The target is a DUF2007 domain-containing protein from Holophagaceae: MKAVHEAINLREGNLIAVYLCEKGVPAEVRGGAHHSVRGELYNIRGLLPEVWVLDDADAPRAKAFVQDYLELLRKAPEGEPWTCPACGEVLEPQFQSCWKCQGERQA

The starting design is an 80-residue minibinder: SQRELAREVRDMIAEMIRIMKRRAPTDELNELAERGMMVLKKARREGRSREVKKLASQLFETLVLLQMILVMRGRAAANQ

Predicted starting complex, target first:
């Protein structure tokens, strides 16, 4: 197993691991556990969750897939909304298909 | 209230992650996307607090991933 990404929180780590699995790269989230001391949560060394690939040979392409996802999210505020030609739903630029009718973006 | 809206968004995010991690069927993911978008639209329309705005951004990111999964599955099915 090999770490390919340090996530900012468990939500991001879980999303990336799900994405990698859907791309055919078995992955899991490790770390990010907190120790509770008097009601406060403390991160320990390895503070942030890490995304690990089960097969070390997958690490280069997994890192590339992670960057693709993060880049799409980073572009969100700069894109223009588009209108689904099938149902008329206005969609944010990061969506490649309509969430309502599953129509794909025409451009 | 803003606290109740924040809880609604947080709960939706958690449910979406749980369902996606178990590799739910495409029909279930389609329904989840619709539910998640309705919550996002509500949070964007009614959200005023920093917490709700942060959670809405997180829900948006979660929905983008869910849509990417649905697109990948749709293309795989078409190539069968």
């Amino acid at each position: 197993m090999k770490a390919v990404h340090e996530a900012i929180n468990l939500r991001e780590g879980n999303l990336i691991a799900v994405y990698l699995c859907e791309k055919g790269v078995p992955a899991e989230v490790r770390g990010g556990a907190h120790h509770s001391v008097r009601g406060e949560l403390y991160n320990i060394r390895g503070l942030l969750p890490e995304v690990w690939v089960l097969d070390d040979a997958d690490a280069p392409r997994a890192k590339a897939f992670v960057q693709d996802y993060l880049e799409l999210l980073r572009k969100a505020p700069e894109g223009e909304p588009w209108t689904c030609p099938a149902c008329g739903e206005v969609l944010e630029p990061q969506f490649q298909s309509c969430w309502k009718c599953q129509g794909e973006r025409q451009a | 209230s803003q606290r109740e809206l924040a809880r609604e968004v947080r709960d939706m995010i958690a449910e979406m992650i749980r369902i996606m991690k178990r590799r739910a069927p495409t029909d279930e993911l389609n329904e989840l996307a619709e539910r998640g978008m309705m919550v996002l639209k509500k949070a964007r329309r009614e959200g005023r607090s920093r917490e709700v705005k942060k959670l809405a951004s997180q829900l948006f990111e979660t929905l983008v991933l869910l849509q990417m999964i649905l697109v990948m599955r749709g293309r795989a099915a078409a190539n069968q």

The site combines a helical surface, including R11, L15, V18, Y19 and E22, with a mostly looped stretch from E89 to E104 that contains F95 and W99. Residues named this way belong to the target unless marked as the binder's, and all mutations are in the binder. Every structure here, like every gain, loss or tie, is a computed estimate rather than a measurement. Each mutant is compared with the parent sequence, the best design up to that point.

What follows from changing R to Y at position 44, in helix 2?

Prediction: The mutant underperforms in silico. Arginine forms a salt bridge with E92, while tyrosine finds no steady partner. Binder Q67 also loses hold of Q96, so the missing bridge need not be the cause.

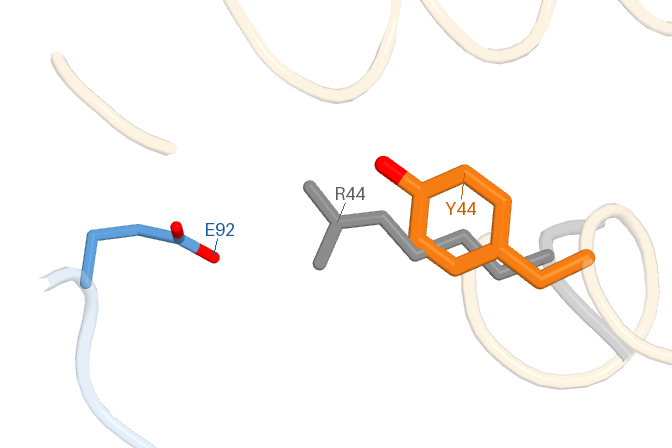
R to Y at position 44 near target E92, with the old side chain gray, the new one orange and target residues blue. Each close-up shows one of several predicted models, with close polar atoms joined by dashes; the description keeps to bonds found in a majority of the models.

What about F to N at position 60 with Q to D at position 67, both in helix 3?

Prediction: The mutant is predicted to bind far more weakly, and cannot be placed reliably on the target. In the parent, both residues touch F95, and the glutamine hydrogen-bonds to the backbone of Q96 and S97. Smaller polar replacements may leave this loop poorly held.

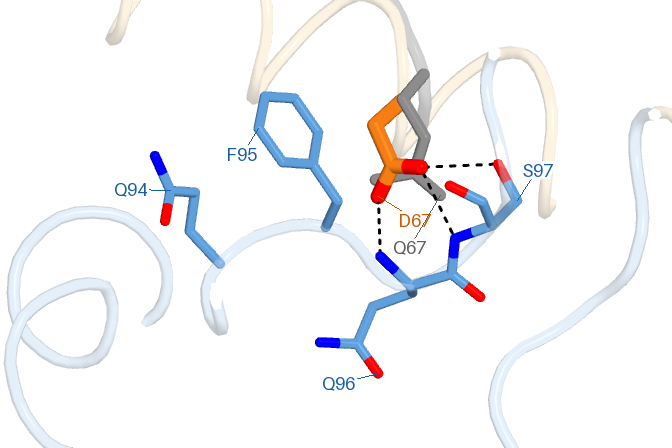
Q to D at position 67, with target Q94, F95, Q96 and S97.

How does N to H at position 30, in helix 2, fare with Q to E at position 58, in helix 3?

Prediction: The pair comes out ahead in the prediction and becomes the parent sequence. Histidine keeps asparagine's contact with Q102 and adds a hydrogen bond. Glutamate lies against R11 as glutamine did, now with a complementary charge. Either could be responsible.

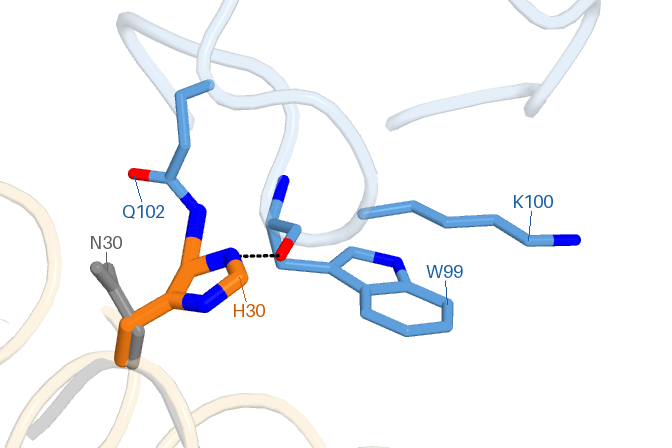
N to H at position 30, with target W99, K100 and Q102.

What happens with F to Q at position 60 and R to D at position 75?

Prediction: This mutant is predicted to bind more weakly. A hydrogen bond to E92 replaces the ring's packing against E92, Q94 and F95. Aspartate, in helix 3, loses arginine's salt bridge to E104, and the binder shifts.

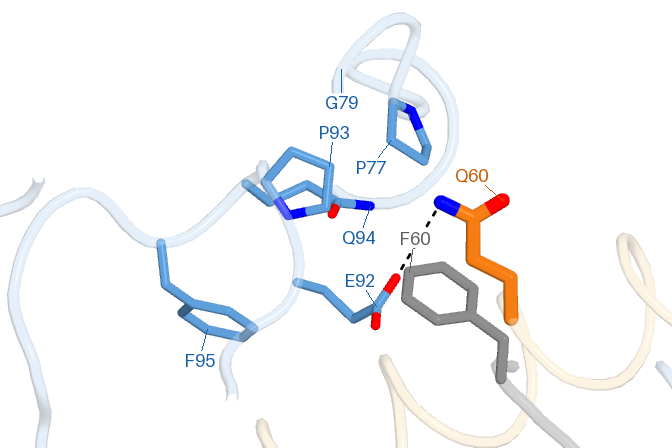
F to Q at position 60, with target E92, Q94 and F95.

Suppose M changes to K at position 20, in helix 1, and F to M at position 60?

Prediction: The mutant falls far behind in the prediction. Lysine rests on V18, which the original methionine only grazes. Methionine at 60 retains Q94 and F95 but misses E92. Losing the flat ring may be costly, as may putting a charge against nonpolar V18.

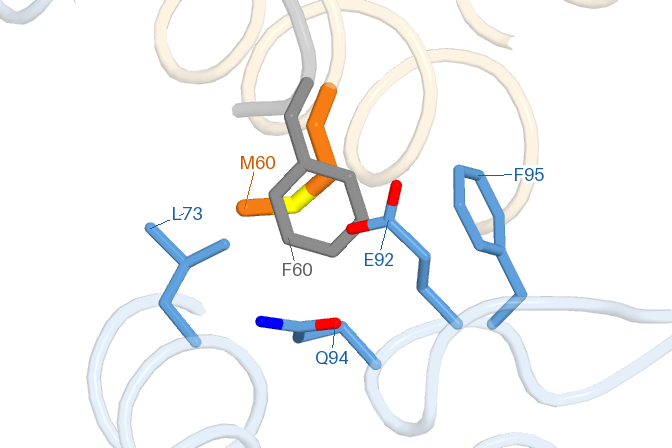
F to M at position 60, with target E92, Q94 and F95.

What does Q to H at position 67 do alone?

Prediction: It underperforms in silico. Histidine keeps the contact with F95 and the hydrogen bond to the Q96 backbone, but loses the bond to S97. A flexible amide probably suits this loop better than a rigid ring.

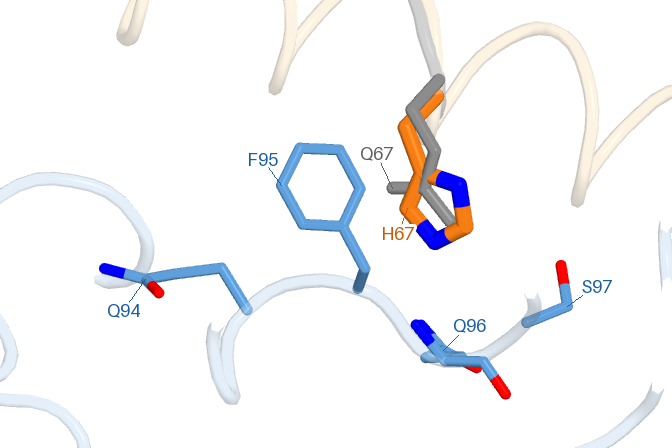
Q to H at position 67, with target F95, Q96 and S97.

What is the effect of L to R at position 65, in helix 3?

Prediction: The mutant is predicted to bind more weakly. Leucine sits among L15, Y19 and Y69. Arginine gives up Y19, reaches L73 and hydrogen-bonds to Y69, while binder E61 loses its own bond there. This largely nonpolar patch seems to prefer a compact side chain.

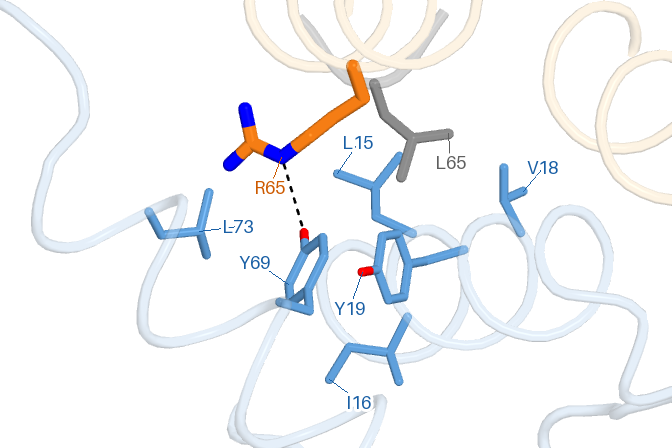
L to R at position 65, with target L15, Y19, Y69 and L73.

How do H to N at position 30 and I to V at position 69 compare with the parent?

Prediction: They finish about level, and the parent stays. Asparagine touches Q102 without the hydrogen bond, suggesting that bond is dispensable. Valine, in helix 3, preserves isoleucine's contact with E22.

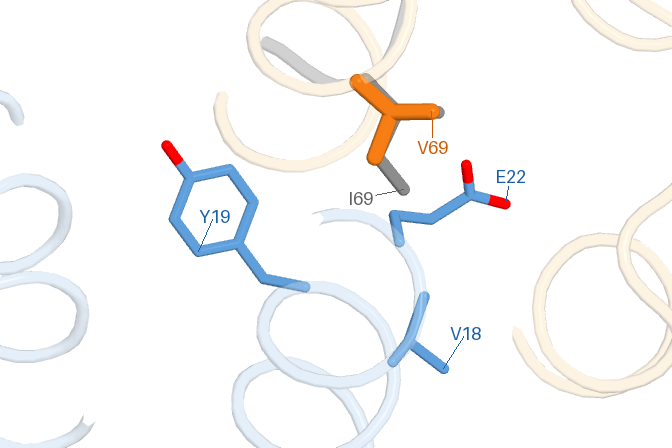
I to V at position 69, with target V18, Y19 and E22.

And M to I at position 68, in helix 3?

Prediction: Computed binding hardly changes, so methionine remains. It reaches Y19, Y69 and L72, whereas the shorter isoleucine only brushes L72. New contacts from binder I17, K21 and R23 may compensate.

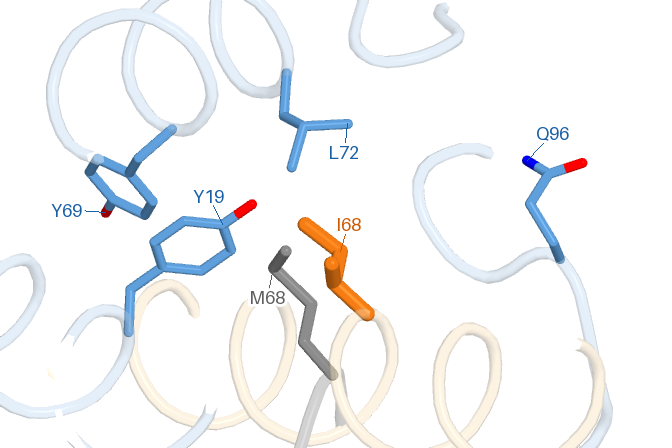
M to I at position 68, with target Y19, Y69 and L72.

What comes of G to R at position 74, in helix 3?

Prediction: The mutant is predicted to bind more tightly and becomes the parent sequence. Glycine has no lasting contact. Arginine lies along Q102, hydrogen-bonds to its backbone and forms a salt bridge with E104. Its length and positive charge appear well matched to this loop.

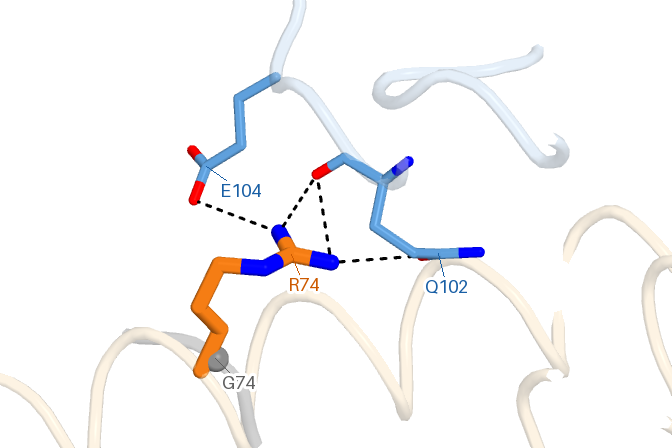
G to R at position 74, with target Q102 and E104.

What if E changes to N at position 51 and V to L at position 64, both in helix 3?

Prediction: The result is a near tie in silico, and neither is kept. Position 51 makes no steady target contact either way. Leucine holds Q94 and F95 but lacks valine's contacts with L72 and L73, apparently a tolerable loss.

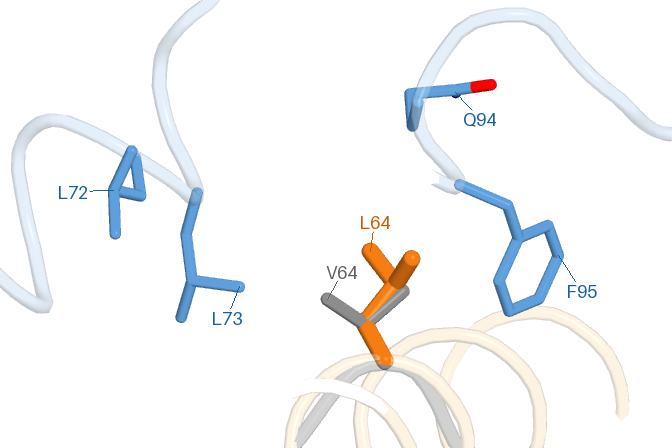
V to L at position 64, with target L72, L73, Q94 and F95.

How does R to K at position 44 fare with E to K at position 51?

Prediction: Predicted binding is about the same, and the parent stands. Lysine at 44 preserves the positive charge and the salt bridge to E92. Position 51 still engages nothing on the target.

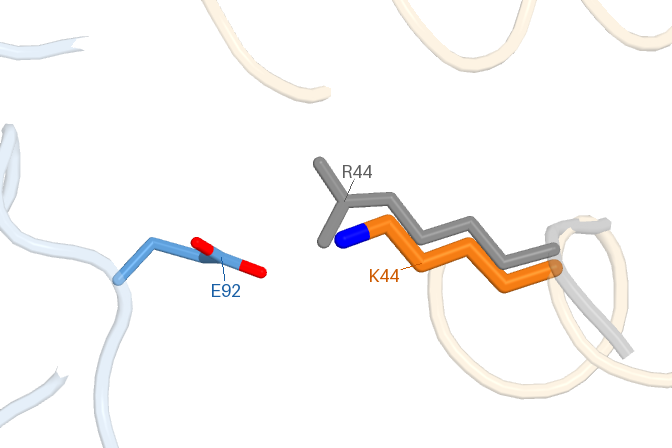
R to K at position 44, with target E92.

What about E to N at position 61 with T to F at position 62, in helix 3?

Prediction: The mutant outperforms in silico and becomes the parent sequence. Asparagine trades glutamate's salt bridge to R11 and contacts with Y69 and L73 for contact with L15. Phenylalanine covers N14 as well as the L15 that threonine touches. Binder K21 and R23 also gain backbone hydrogen bonds to A27 and C21, respectively. Better burial of L15 may help, though neither mutation is tested alone.

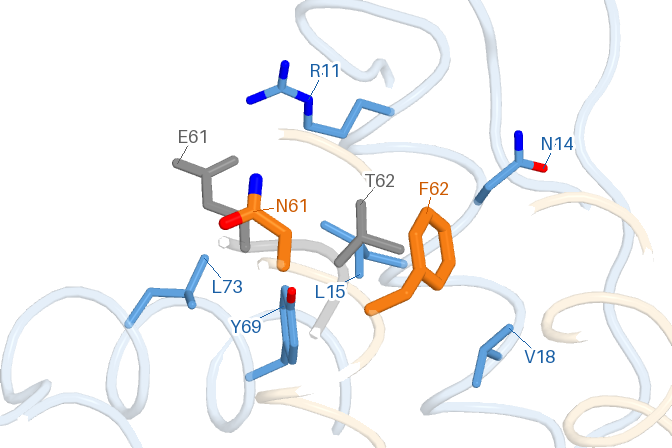
E to N at position 61 and T to F at position 62, with target R11, N14, L15 and Y69.

What follows from R to K at position 23, in a loop, and L to W at position 65?

Prediction: The mutant is predicted to bind much more weakly. Arginine hydrogen-bonds to the backbone of C21 and E22, while lysine merely skims C21. Leucine now touches L15 and V18; tryptophan leaves V18 and spreads over L15, I16, Y19 and Y69. Its bulk may disturb the fit, but the blame cannot be divided.

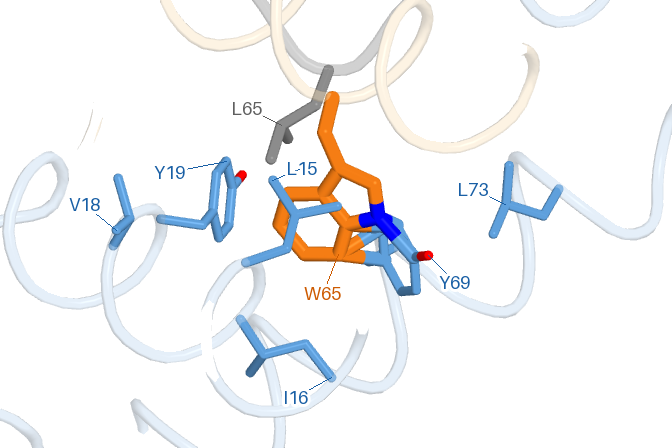
L to W at position 65, with target L15, I16, V18, Y19 and Y69.

What does M to K at position 37, in helix 2, do?

Prediction: It comes out far behind in the prediction. Lysine still touches W99 and adds a salt bridge to E89, but the binder shifts and helix 1 changes partners. Uncharged methionine probably suits the tryptophan surface better.

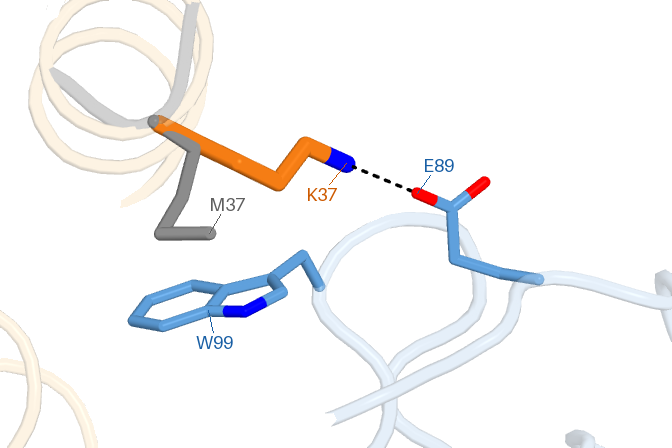
M to K at position 37, with target E89 and W99 and the old binder overlaid on the new pose.

What happens with L to Y at position 65?

Prediction: The mutant underperforms badly in silico. Tyrosine keeps L15 and exchanges V18 for Y19 and Y69, while binder K21 and R23 lose backbone hydrogen bonds to A27 and E22. As with arginine and tryptophan, a larger side chain seems to unsettle the surrounding interface.

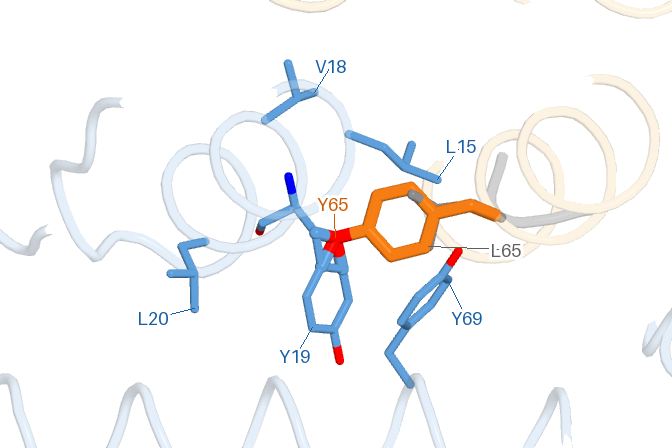
L to Y at position 65, with target L15, V18, Y19 and Y69.

Suppose R changes to D at position 23 and K to G at position 41, in helix 2?

Prediction: The pair is predicted to bind far more weakly. Aspartate loses arginine's backbone hydrogen bonds and brings negative charge near E22. Glycine removes the salt bridge to E89 and may loosen the helix. Both could contribute.

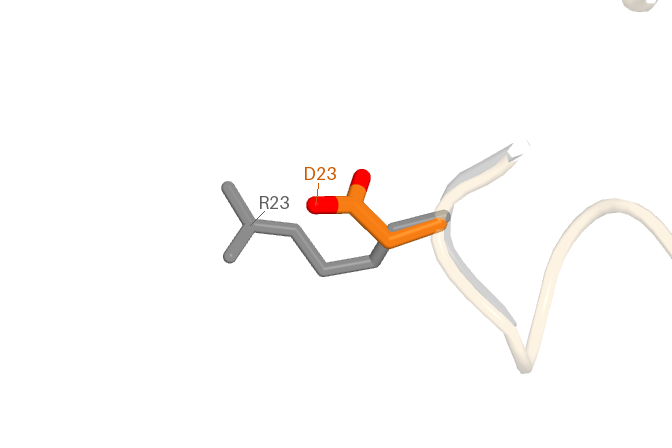
R to D at position 23, with the old binder overlaid on the new pose and no target residue close enough to draw.

How do R to N at position 44 and E to W at position 58 fare?

Prediction: They roughly match the parent in silico and are not kept. Asparagine loses the E92 salt bridge, while tryptophan retains glutamate's contact with R11 and adds L10. Either the bridge matters little or the added packing offsets it.

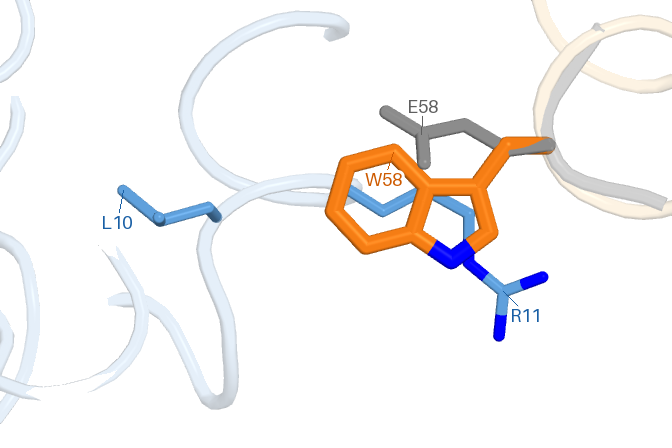
E to W at position 58, with target L10 and R11.

What about E to D at position 34, in helix 2, with L to M at position 63, in helix 3?

Prediction: The mutant comes out behind in the prediction. The new residues keep their predecessors' partners, W99 and F95 respectively, so direct contacts do not explain the drop. Elsewhere, binder Q67 loses its hydrogen bond to Q102, and binder V71 leaves E104.

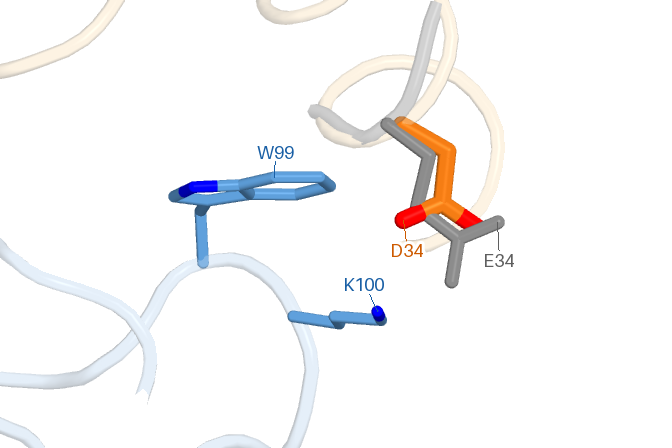
E to D at position 34, with target W99 and K100.

The best design carries N to H at position 30, Q to E at 58, E to N at 61, T to F at 62 and G to R at 74. It is predicted to bind far more tightly than the starting design, with a confidently modelled interface: SQRELAREVRDMIAEMIRIMKRRAPTDELHELAERGMMVLKKARREGRSREVKKLASELFNFLVLLQMILVMRRRAAANQ

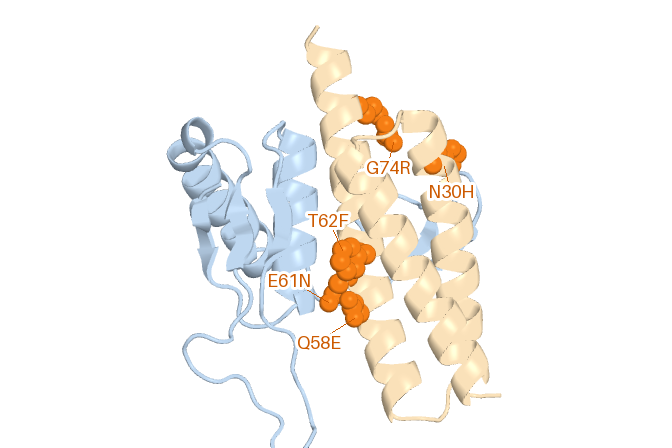
The final complex, with the target pale blue, the binder pale orange and side chains that differ from the start as orange spheres.

The predictions favor a binder that holds both parts of the site. Against L15 and V18, they favor compact leucine at position 65 over larger residues, with asparagine at 61 and phenylalanine at 62 as a pair. Around F95 and W99, they favor methionine at 37, glutamine at 67 and probably phenylalanine at 60, although that ring is only ever replaced alongside another mutation.

At the acidic edges, the predictions favor arginine at 74 for Q102 and E104 and, less certainly, retaining the positive residues at 23, 41 and 75. Positions 51, 58, 64, 68 and 69 appear more forgiving. They disfavor bulk at 65, lysine at 37, tyrosine at 44 and probably acidic residues facing E22 or E104, and an added salt bridge or hydrogen bond is no gain in itself if the neighboring fit suffers.